Reading the interface of a minibinder for an anti-sigma factor antagonist

The starting design is a 79-residue minibinder that lays two helices against its target, an anti-sigma factor antagonist from Verrucomicrobiota.

Target sequence: MPTAPQNQTGILALEGEIDLHRSPQVKETLEPLVSQKVPRILVDFSQVTYIDSSGLATMIETLQRIQSYGGKFAMFGLRDSVRNIFEIARLDQIFSIYPDQATAVAGT

Starting design: MASAGLSREERIRRILRLFWEVYREEEKAFEEIREEIMRRLGGKGDVEEILREFRRAHRGFDAEFAENYERRLREELDR

Predicted structure:
């Protein structure tokens, strides 16, 4: 179990390239928070270096699962190259993306 | 075609629909390749060579997804 399930906010970090090979691990990392229906989940992208279409699909699936129970999902710390991938795909219009943890907490 | 006045929520729904529509189409074509590669990994073949072929096939999937998705986004959302 992740720490503090009663806190109403789950925070976790992802790292490296989020691609076809890593997406199952990403799903496993998020699963404890999502299955417990934590009402606010914030993901630290500061150590994420790349994301491909499989990784984007994983993030969208995660967002949709969280929204299905009324939860909030946000990302923070994206480096320029990763943020650009989201923007080119117009996914910055779907995800709540913040520069850092403090702004992500304040905006959710 | 321009559609003035699309709400933010309607735009989001269109983006999500387009993403999954294109992703599912490409994933179905890729699924057969993935299953073949998984069968080969269970056999006696050279693991590194098989994984190299898998990475190449996935890069092709990713490139086709990006091209098709970007095209449909422009057709439906650019105004």
């Amino acid at each position: 179990m992740p720490t503090a399930p009663q806190n109403q906010t789950g925070i976790l970090a992802l790292e490296g390239e989020i691609d076809l090979h890593r997406s199952p691990q990403v799903k496993e990392t998020l699963e404890p928070l999502v299955s417990q229906k934590v009402p606010r989940i914030l993901v630290d992208f500061s150590q994420v270096t790349y994301i491909d279409s499989s990784g984007l699909a994983t993030m969208i699936e995660t967002l949709q699962r969280i929204q299905s129970y009324g939860g909030k999902f946000a990302m923070f710390g994206l480096r320029d190259s990763v943020r650009n991938i989201f923007e080119i795909a117009r996914l910055d219009q779907i995800f709540s993306i913040y520069p850092d943890q403090a702004t992500a907490v304040a905006g959710t | 075609m321009a559609s003035a006045g699309l709400s933010r929520e309607e735009r989001i729904r269109r983006i999500l629909r387009l993403f999954w529509e294109v992703y599912r189409e490409e994933e179905k074509a890729f699924e057969e390749i993935r299953e073949e590669i998984m069968r080969r990994l269970g056999g006696k073949g050279d693991v590194e060579e098989i994984l190299r072929e898998f990475r190449r096939a996935h890069r092709g999937f990713d490139a086709e997804f990006a091209e098709n998705y970007e095209r449909r986004l422009r057709e439906e959302l650019d105004r």

On the binder's first helix, Phe19, Trp20 and Tyr23 cover the target's helical stretch from Ser53 to Gln64, while Ile12, Ile15 and Leu16 gather around target Ile94. The second helix runs from target Leu20, past Ser53, to Ala89 and Arg90.

All structures and binding changes here are computed by a predictive model, and none is measured in the lab. Each variant is made from the reference, the best design so far. Residues belong to the binder unless marked as the target's.

Problem: Leu73, on the second helix, rests against target Ala89 and Arg90. What does L73K do?

Solution: Predicted binding is reduced. Lys73 hydrogen-bonds to the backbone of target Ile88 and still touches Arg90, but leaves Ala89. A positive charge beside that arginine may cost more than the new bond returns.

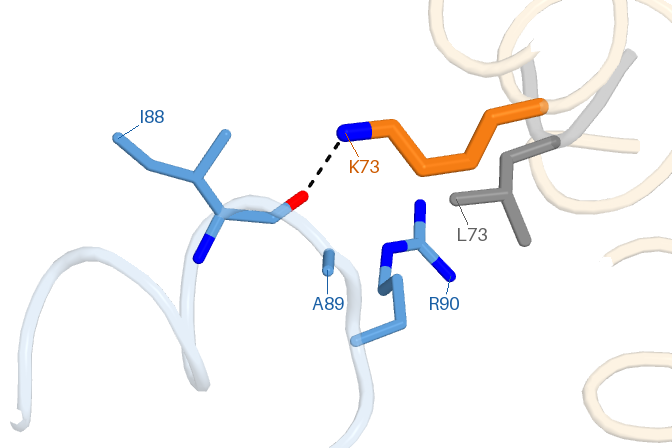
L73K beside target Ile88, Ala89 and Arg90, with the old side chain gray, the new one orange and target residues blue. Dashes in these pictures mark polar contacts in a single prediction; the discussion ignores those that don't recur across predictions.

Problem: Leu16 touches target Ile94, Phe19 covers target Leu56, Ala57 and Ile60, and Phe65 meets target Ser53. How do L16R, F19Y and F65M fare together?

Solution: Computed binding drops sharply, and the model finds no reliable placement for the binder. Adding a charge and a hydroxyl to nonpolar contacts is a plausible cause.

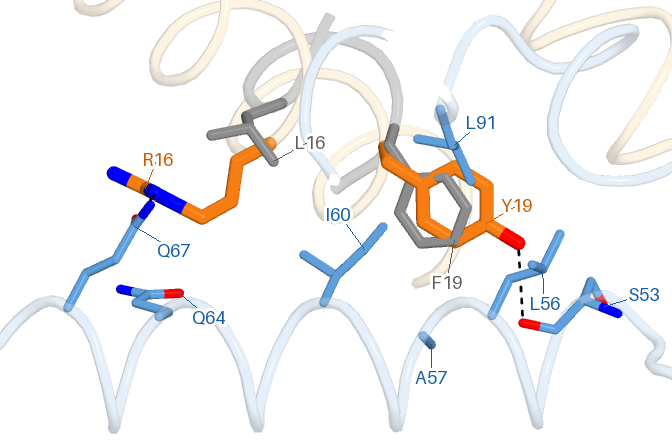
F19Y and L16R near target Leu56, Ile60 and Gln64.

Problem: Phe54 contacts target Leu20, Phe61 grazes target Ser53 and Ser54, and Tyr69 hydrogen-bonds to the backbone of target Ala89. What follows from F54I, F61N and Y69P?

Solution: The predicted effect is strongly negative, with no trustworthy pose. Three rings disappear, and proline may also disrupt the second helix.

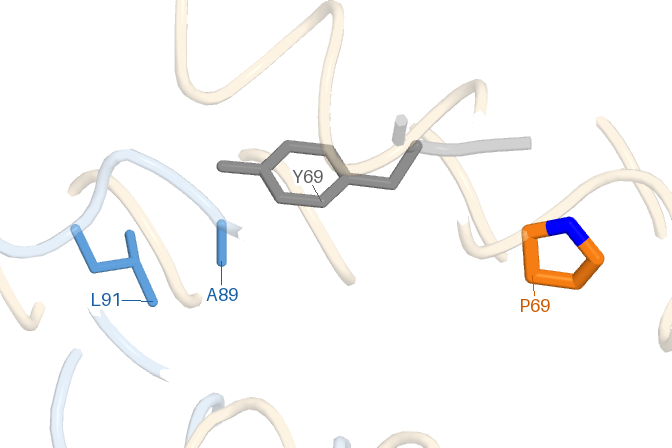
Y69P laid onto the reference pose, with target Ala89 and Leu91.

Problem: Ile15 lies against target Gln93 and Ile94, while His58 touches target Leu20 and hydrogen-bonds to Ser54. What if I15V and H58N join Y69K, at the target Ala89 contact?

Solution: This variant is far less likely to bind, by the model. Its placement is uncertain, but the shorter side chains and missing tyrosine could loosen several sites at once.

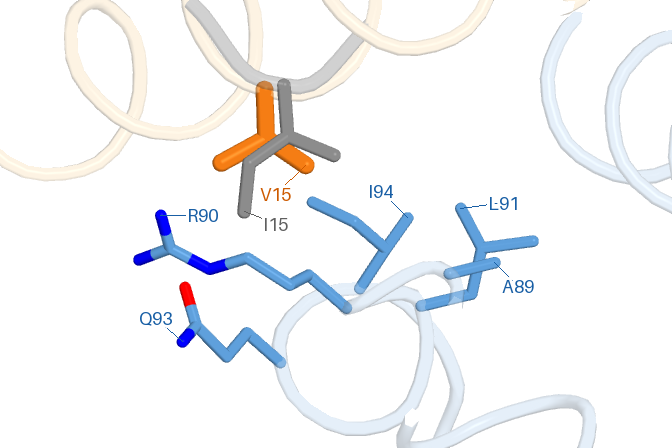
I15V near target Leu91, Gln93 and Ile94.

Problem: Arg11 brushes target Gln93, and Asp62 hydrogen-bonds to target Ser53 close to the like-charged Asp52. What do R11A and D62K do alongside F19Y, on the target's Leu56 patch?

Solution: The modelled interaction gets much weaker, and no clear pose emerges. Any relief of charge repulsion is perhaps outweighed by losing aspartate's hydrogen bonds or burying tyrosine's hydroxyl.

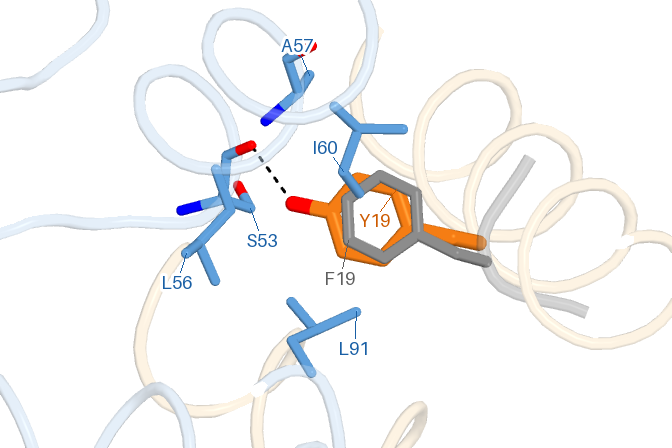
F19Y with target Leu56, Ala57 and Ile60.

Problem: Phe19 sits on the target's Leu56 patch, Tyr69 meets target Ala89, and Arg55 has no lasting partner. What comes of F19N, R55L and Y69H?

Solution: Predicted binding is greatly reduced, leaving the pose unresolved. Asparagine probably covers the nonpolar patch poorly, and histidine lacks tyrosine's reach.

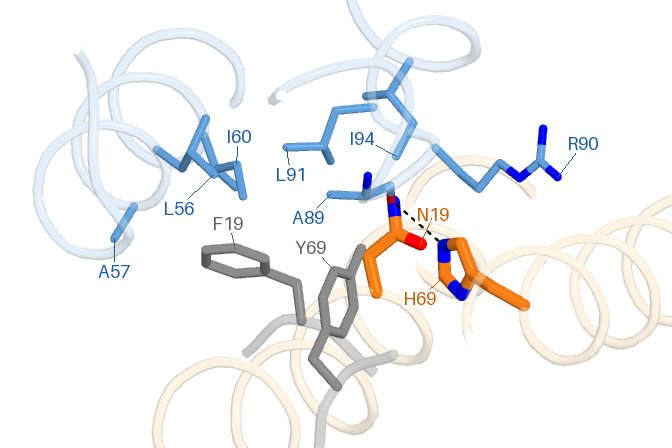
F19N and Y69H with target Leu56, Ile60 and Ala89.

Problem: Trp20 spans target Ala57, Ile60 and Glu61 and hydrogen-bonds to Gln64. Ile12 touches target Ile94, and Phe65 target Ser53. How does the model respond to I12F, W20Y and F65L?

Solution: Computed binding goes far down, without a dependable pose. Shape may matter here beyond general hydrophobicity, though no mutation can be singled out.

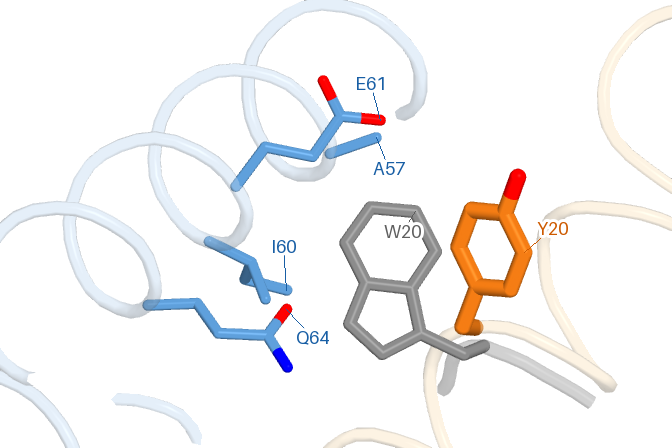
W20Y with target Ala57, Ile60, Glu61 and Gln64.

Problem: Ile12 and Leu16 both contact target Ile94, and Leu77 skims target Arg90. What is the effect of I12L, L16S and L77R?

Solution: The predicted effect is negative. Leu12 reaches target Leu63, Gln67 and Ile94, and Ser16 trades its packing for a hydrogen bond to target Gln64. Arg77 sits near target Arg90, whose salt bridge with binder Asp78 disappears. Repulsion and lost packing may both contribute.

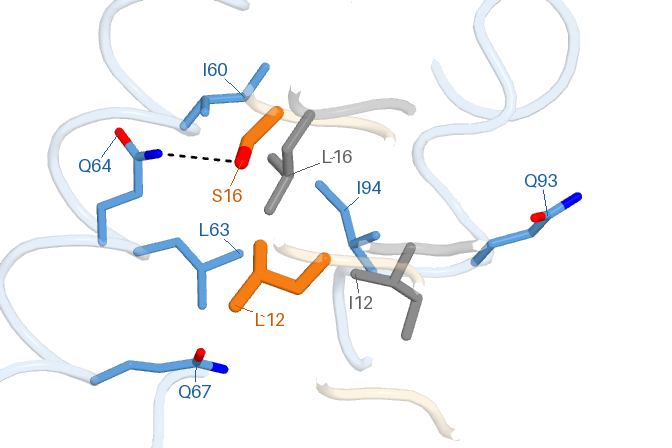
I12L and L16S with target Leu63, Gln64, Gln67 and Ile94.

Problem: Phe19 covers the target's Leu56 patch, Phe30 meets target Leu20, and Leu73 meets target Ala89 and Arg90. What happens with F19L, F30L and L73M?

Solution: The modelled interaction weakens greatly and has no settled geometry. All the replacements are nonpolar, suggesting a loss of fit or aromatic surface.

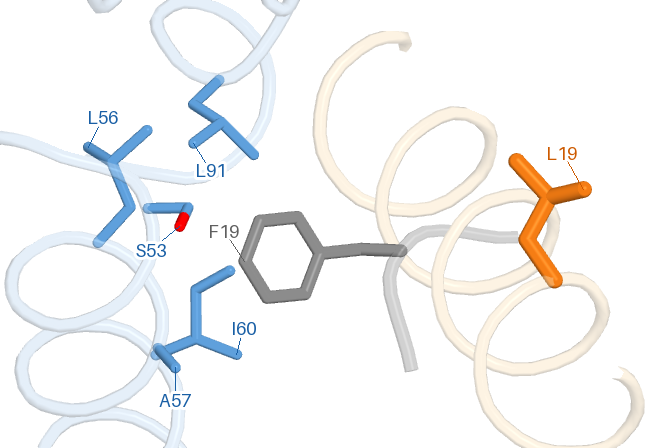
F19L laid onto the reference pose, with target Leu56, Ala57 and Ile60.

Problem: Tyr69 leans on target Ala89 and hydrogen-bonds to its backbone. What does Y69F do alone?

Solution: Predicted binding falls steeply, and the binder cannot be placed reliably. Only the hydroxyl is removed, so its hydrogen bond is probably an important anchor.

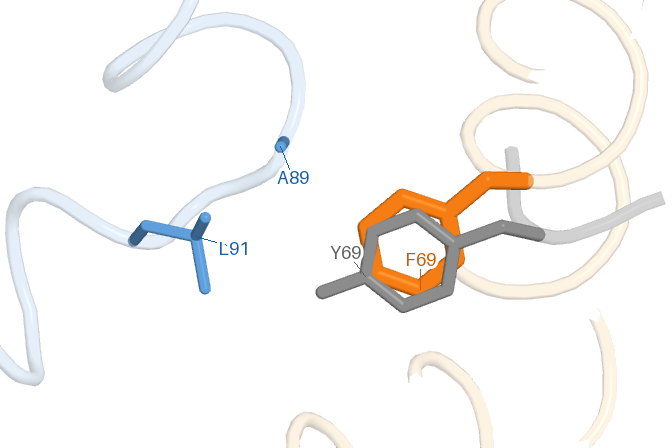
Y69F beside target Ala89 and Leu91.

Problem: Ile15, on the first helix, presses against target Gln93 and Ile94. How does I15Q fare?

Solution: By the model, binding becomes much less likely, with no convincing pose. A flexible, polar amide probably cannot replace isoleucine's nonpolar packing.

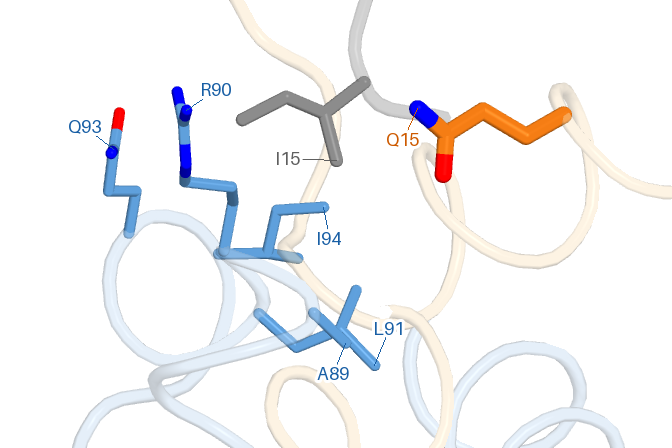
I15Q laid onto the reference pose, with target Gln93 and Ile94.

Problem: Ile12, one turn earlier, also presses against target Ile94. How does I12R fare?

Solution: Predicted binding is greatly improved, and this variant becomes the reference. Arg12 keeps the contact and adds a hydrogen bond to the backbone of target Gln93. Its hydrocarbon stem likely preserves packing while its tip reaches a polar partner.

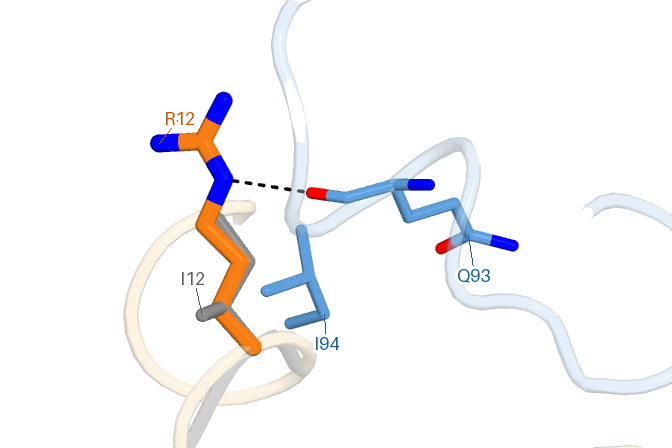
I12R beside target Gln93 and Ile94.

Problem: His58 now touches target Leu20 and hydrogen-bonds to Asp52. Binder Glu26, on the first helix, and Asp46, in the loop, lack stable target contacts. What do E26M, D46S and H58W bring?

Solution: Computed binding goes up, and all three mutations carry forward. Trp58 retains both contacts and adds packing against target Ser54. Met26 only grazes target Ser53, and Ser46 stays clear. A larger ring that still donates a hydrogen bond may explain the gain, but it is not tested alone.

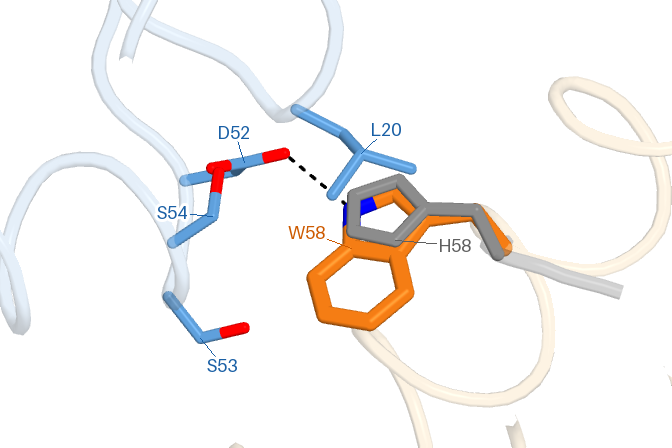
H58W with target Leu20, Asp52, Ser53 and Ser54.

Problem: Glu70, on the second helix, lies against target Ile88. What does E70F do?

Solution: Predicted binding is essentially unchanged, so the reference stays. Phe70 touches target Ala89 as well as Ile88, but the added contact brings no evident benefit.

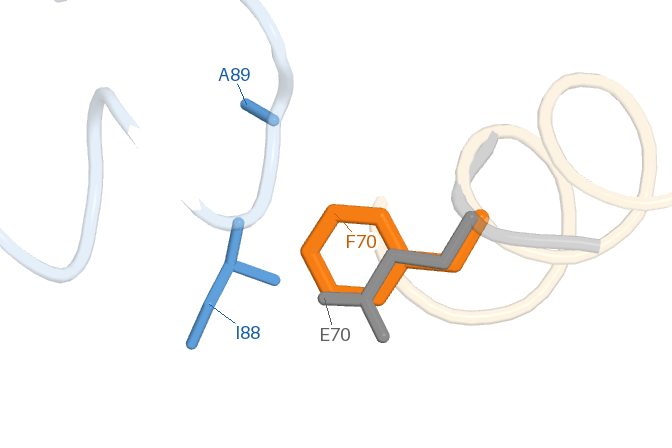
E70F beside target Ile88 and Ala89.

Problem: Ile15 meets target Gln93 and Ile94, Phe19 the target's Leu56 patch, and Leu73 target Ala89 and Arg90. What results from I15M, F19M and L73W?

Solution: The predicted effect is severely negative, and the pose becomes uncertain. Flexible methionines may fit less snugly, or tryptophan may crowd its neighbours.

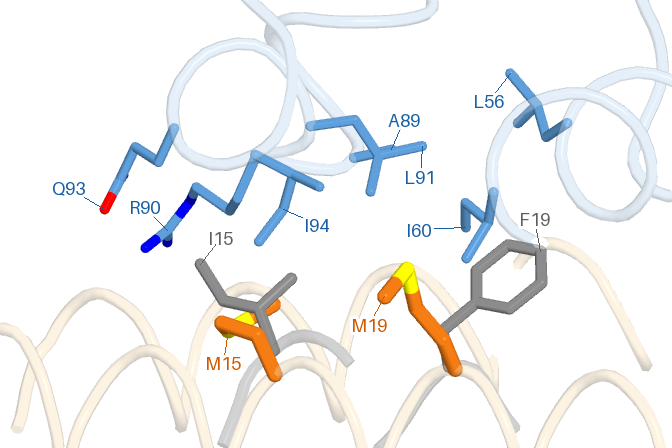
F19M and I15M laid onto the reference pose, with target Leu56, Ile60 and Ile94.

Problem: Ile15 and Leu16 flank target Ile94, while Phe65 rests on target Ser53. What about I15M, L16Y and F65T?

Solution: Computed binding is far lower, with no reliable arrangement to inspect. Tyrosine might be too bulky and threonine too small for their sites.

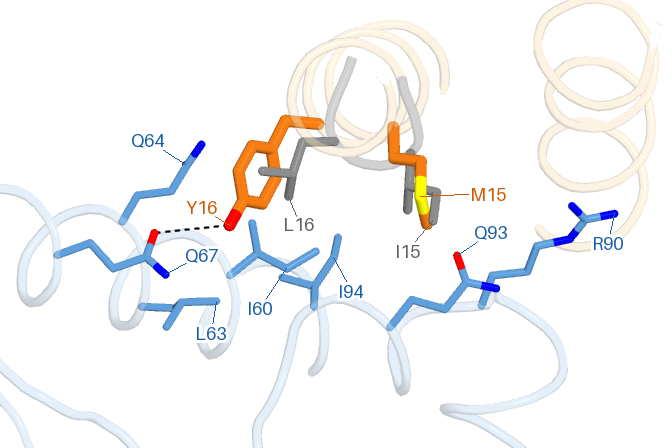
L16Y and I15M near target Ile60, Gln64 and Ile94.

Problem: Leu16 touches target Ile94, Glu70 touches target Ile88, and Ala66, on the second helix, has no consistent contact. How do L16I, A66F and E70F combine?

Solution: The modelled interaction gets stronger, and all three enter the reference. Ile16 keeps target Ile94, Phe70 meets target Ile88 and Ala89, and Phe66 reaches target Asp52, Ser53 and Leu56. Elsewhere, Arg55 gains a hydrogen bond to target His21, while Arg12 loses one to the backbone of target Ile94. Since E70F alone is neutral, Phe66 filling a gap is a plausible cause, though Ile16 may contribute.

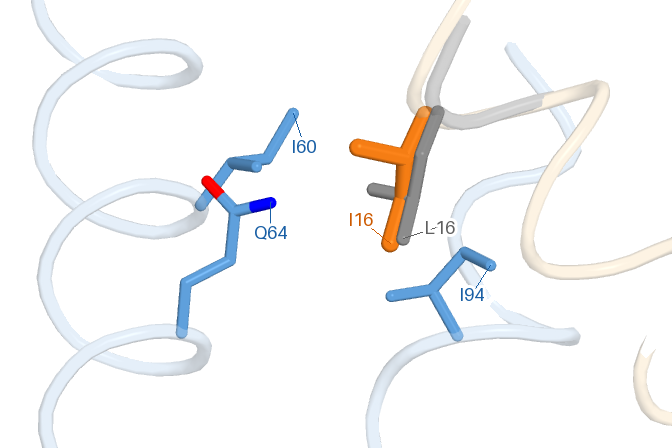
L16I with target Ile60, Gln64 and Ile94.

Problem: Phe61, on the second helix, has no persistent target contact in this reference. What does F61Y do?

Solution: Computed binding stays about level, and the mutation is not kept. Tyr61 also finds no partner, which may explain the indifference, although Arg55 loses its bond to target His21.

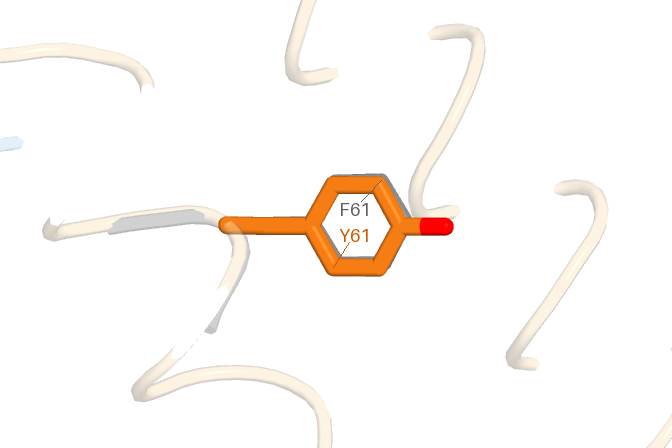
F61Y, with no target residue close enough to draw.

Problem: Trp20 spans target Ala57, Ile60 and Glu61 and hydrogen-bonds to Gln64. Binder Gly5 and Arg24, on the same helix, lack regular target partners. What follows from G5M, W20M and R24Y?

Solution: Predicted binding is reduced. Met20 keeps target Ala57 and Ile60 but loses Glu61 and Gln64, while Met5 and Tyr24 gain no partners. Phe19 picks up target Leu91, but Phe66 leaves target Asp52 and Leu73 leaves target Ala89. Losing tryptophan's breadth and hydrogen bond is the likeliest cause.

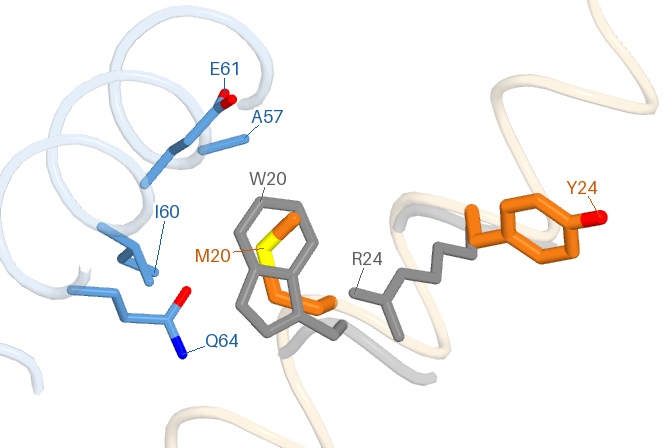
W20M and R24Y with target Ala57, Ile60, Glu61 and Gln64.

The best design overall carries I12R, L16I, E26M, D46S, H58W, A66F and E70F. Its predicted binding is far better than the starting design's, and its interface is modelled with confidence.

Final design: MASAGLSREERRRRIIRLFWEVYREMEKAFEEIREEIMRRLGGKGSVEEILREFRRAWRGFDAEFFENYFRRLREELDR

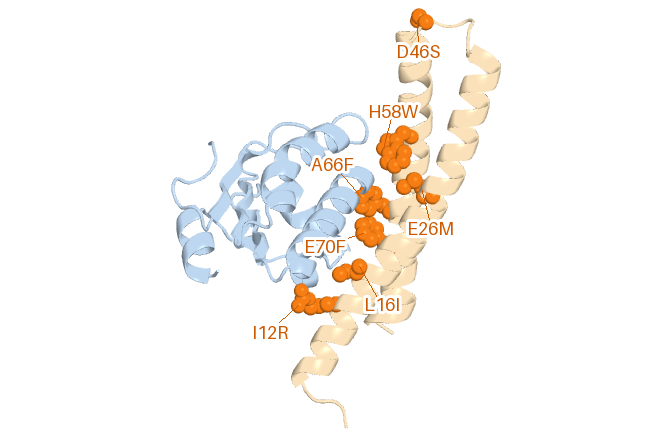
The final complex, with the target pale blue, the binder pale orange and mutated side chains as orange spheres.

The predictions favor nonpolar packing secured by well-placed hydrogen bonds. Single mutations give the clearest advice: arginine at position 12 and nonpolar isoleucine at 15 by target Gln93 and Ile94, tyrosine at 69 for the backbone of target Ala89, and leucine over lysine at 73.

Combined mutations suggest, less firmly, keeping Phe19 and Trp20 on the target helix around Ala57 and Ile60, an aliphatic residue at 16, and large rings at 58 and 66 by target Leu20 and Ser53, respectively. Asp62 retains its hydrogen bonds to target Ser53, and Asp78 its salt bridge with target Arg90.

The model disfavors positive charges at 73 or 77 beside target Arg90, glutamine at 15, and removal of the Tyr69 hydroxyl. Every variant that replaces Phe19 also loses much of its predicted binding, though each carries other mutations too.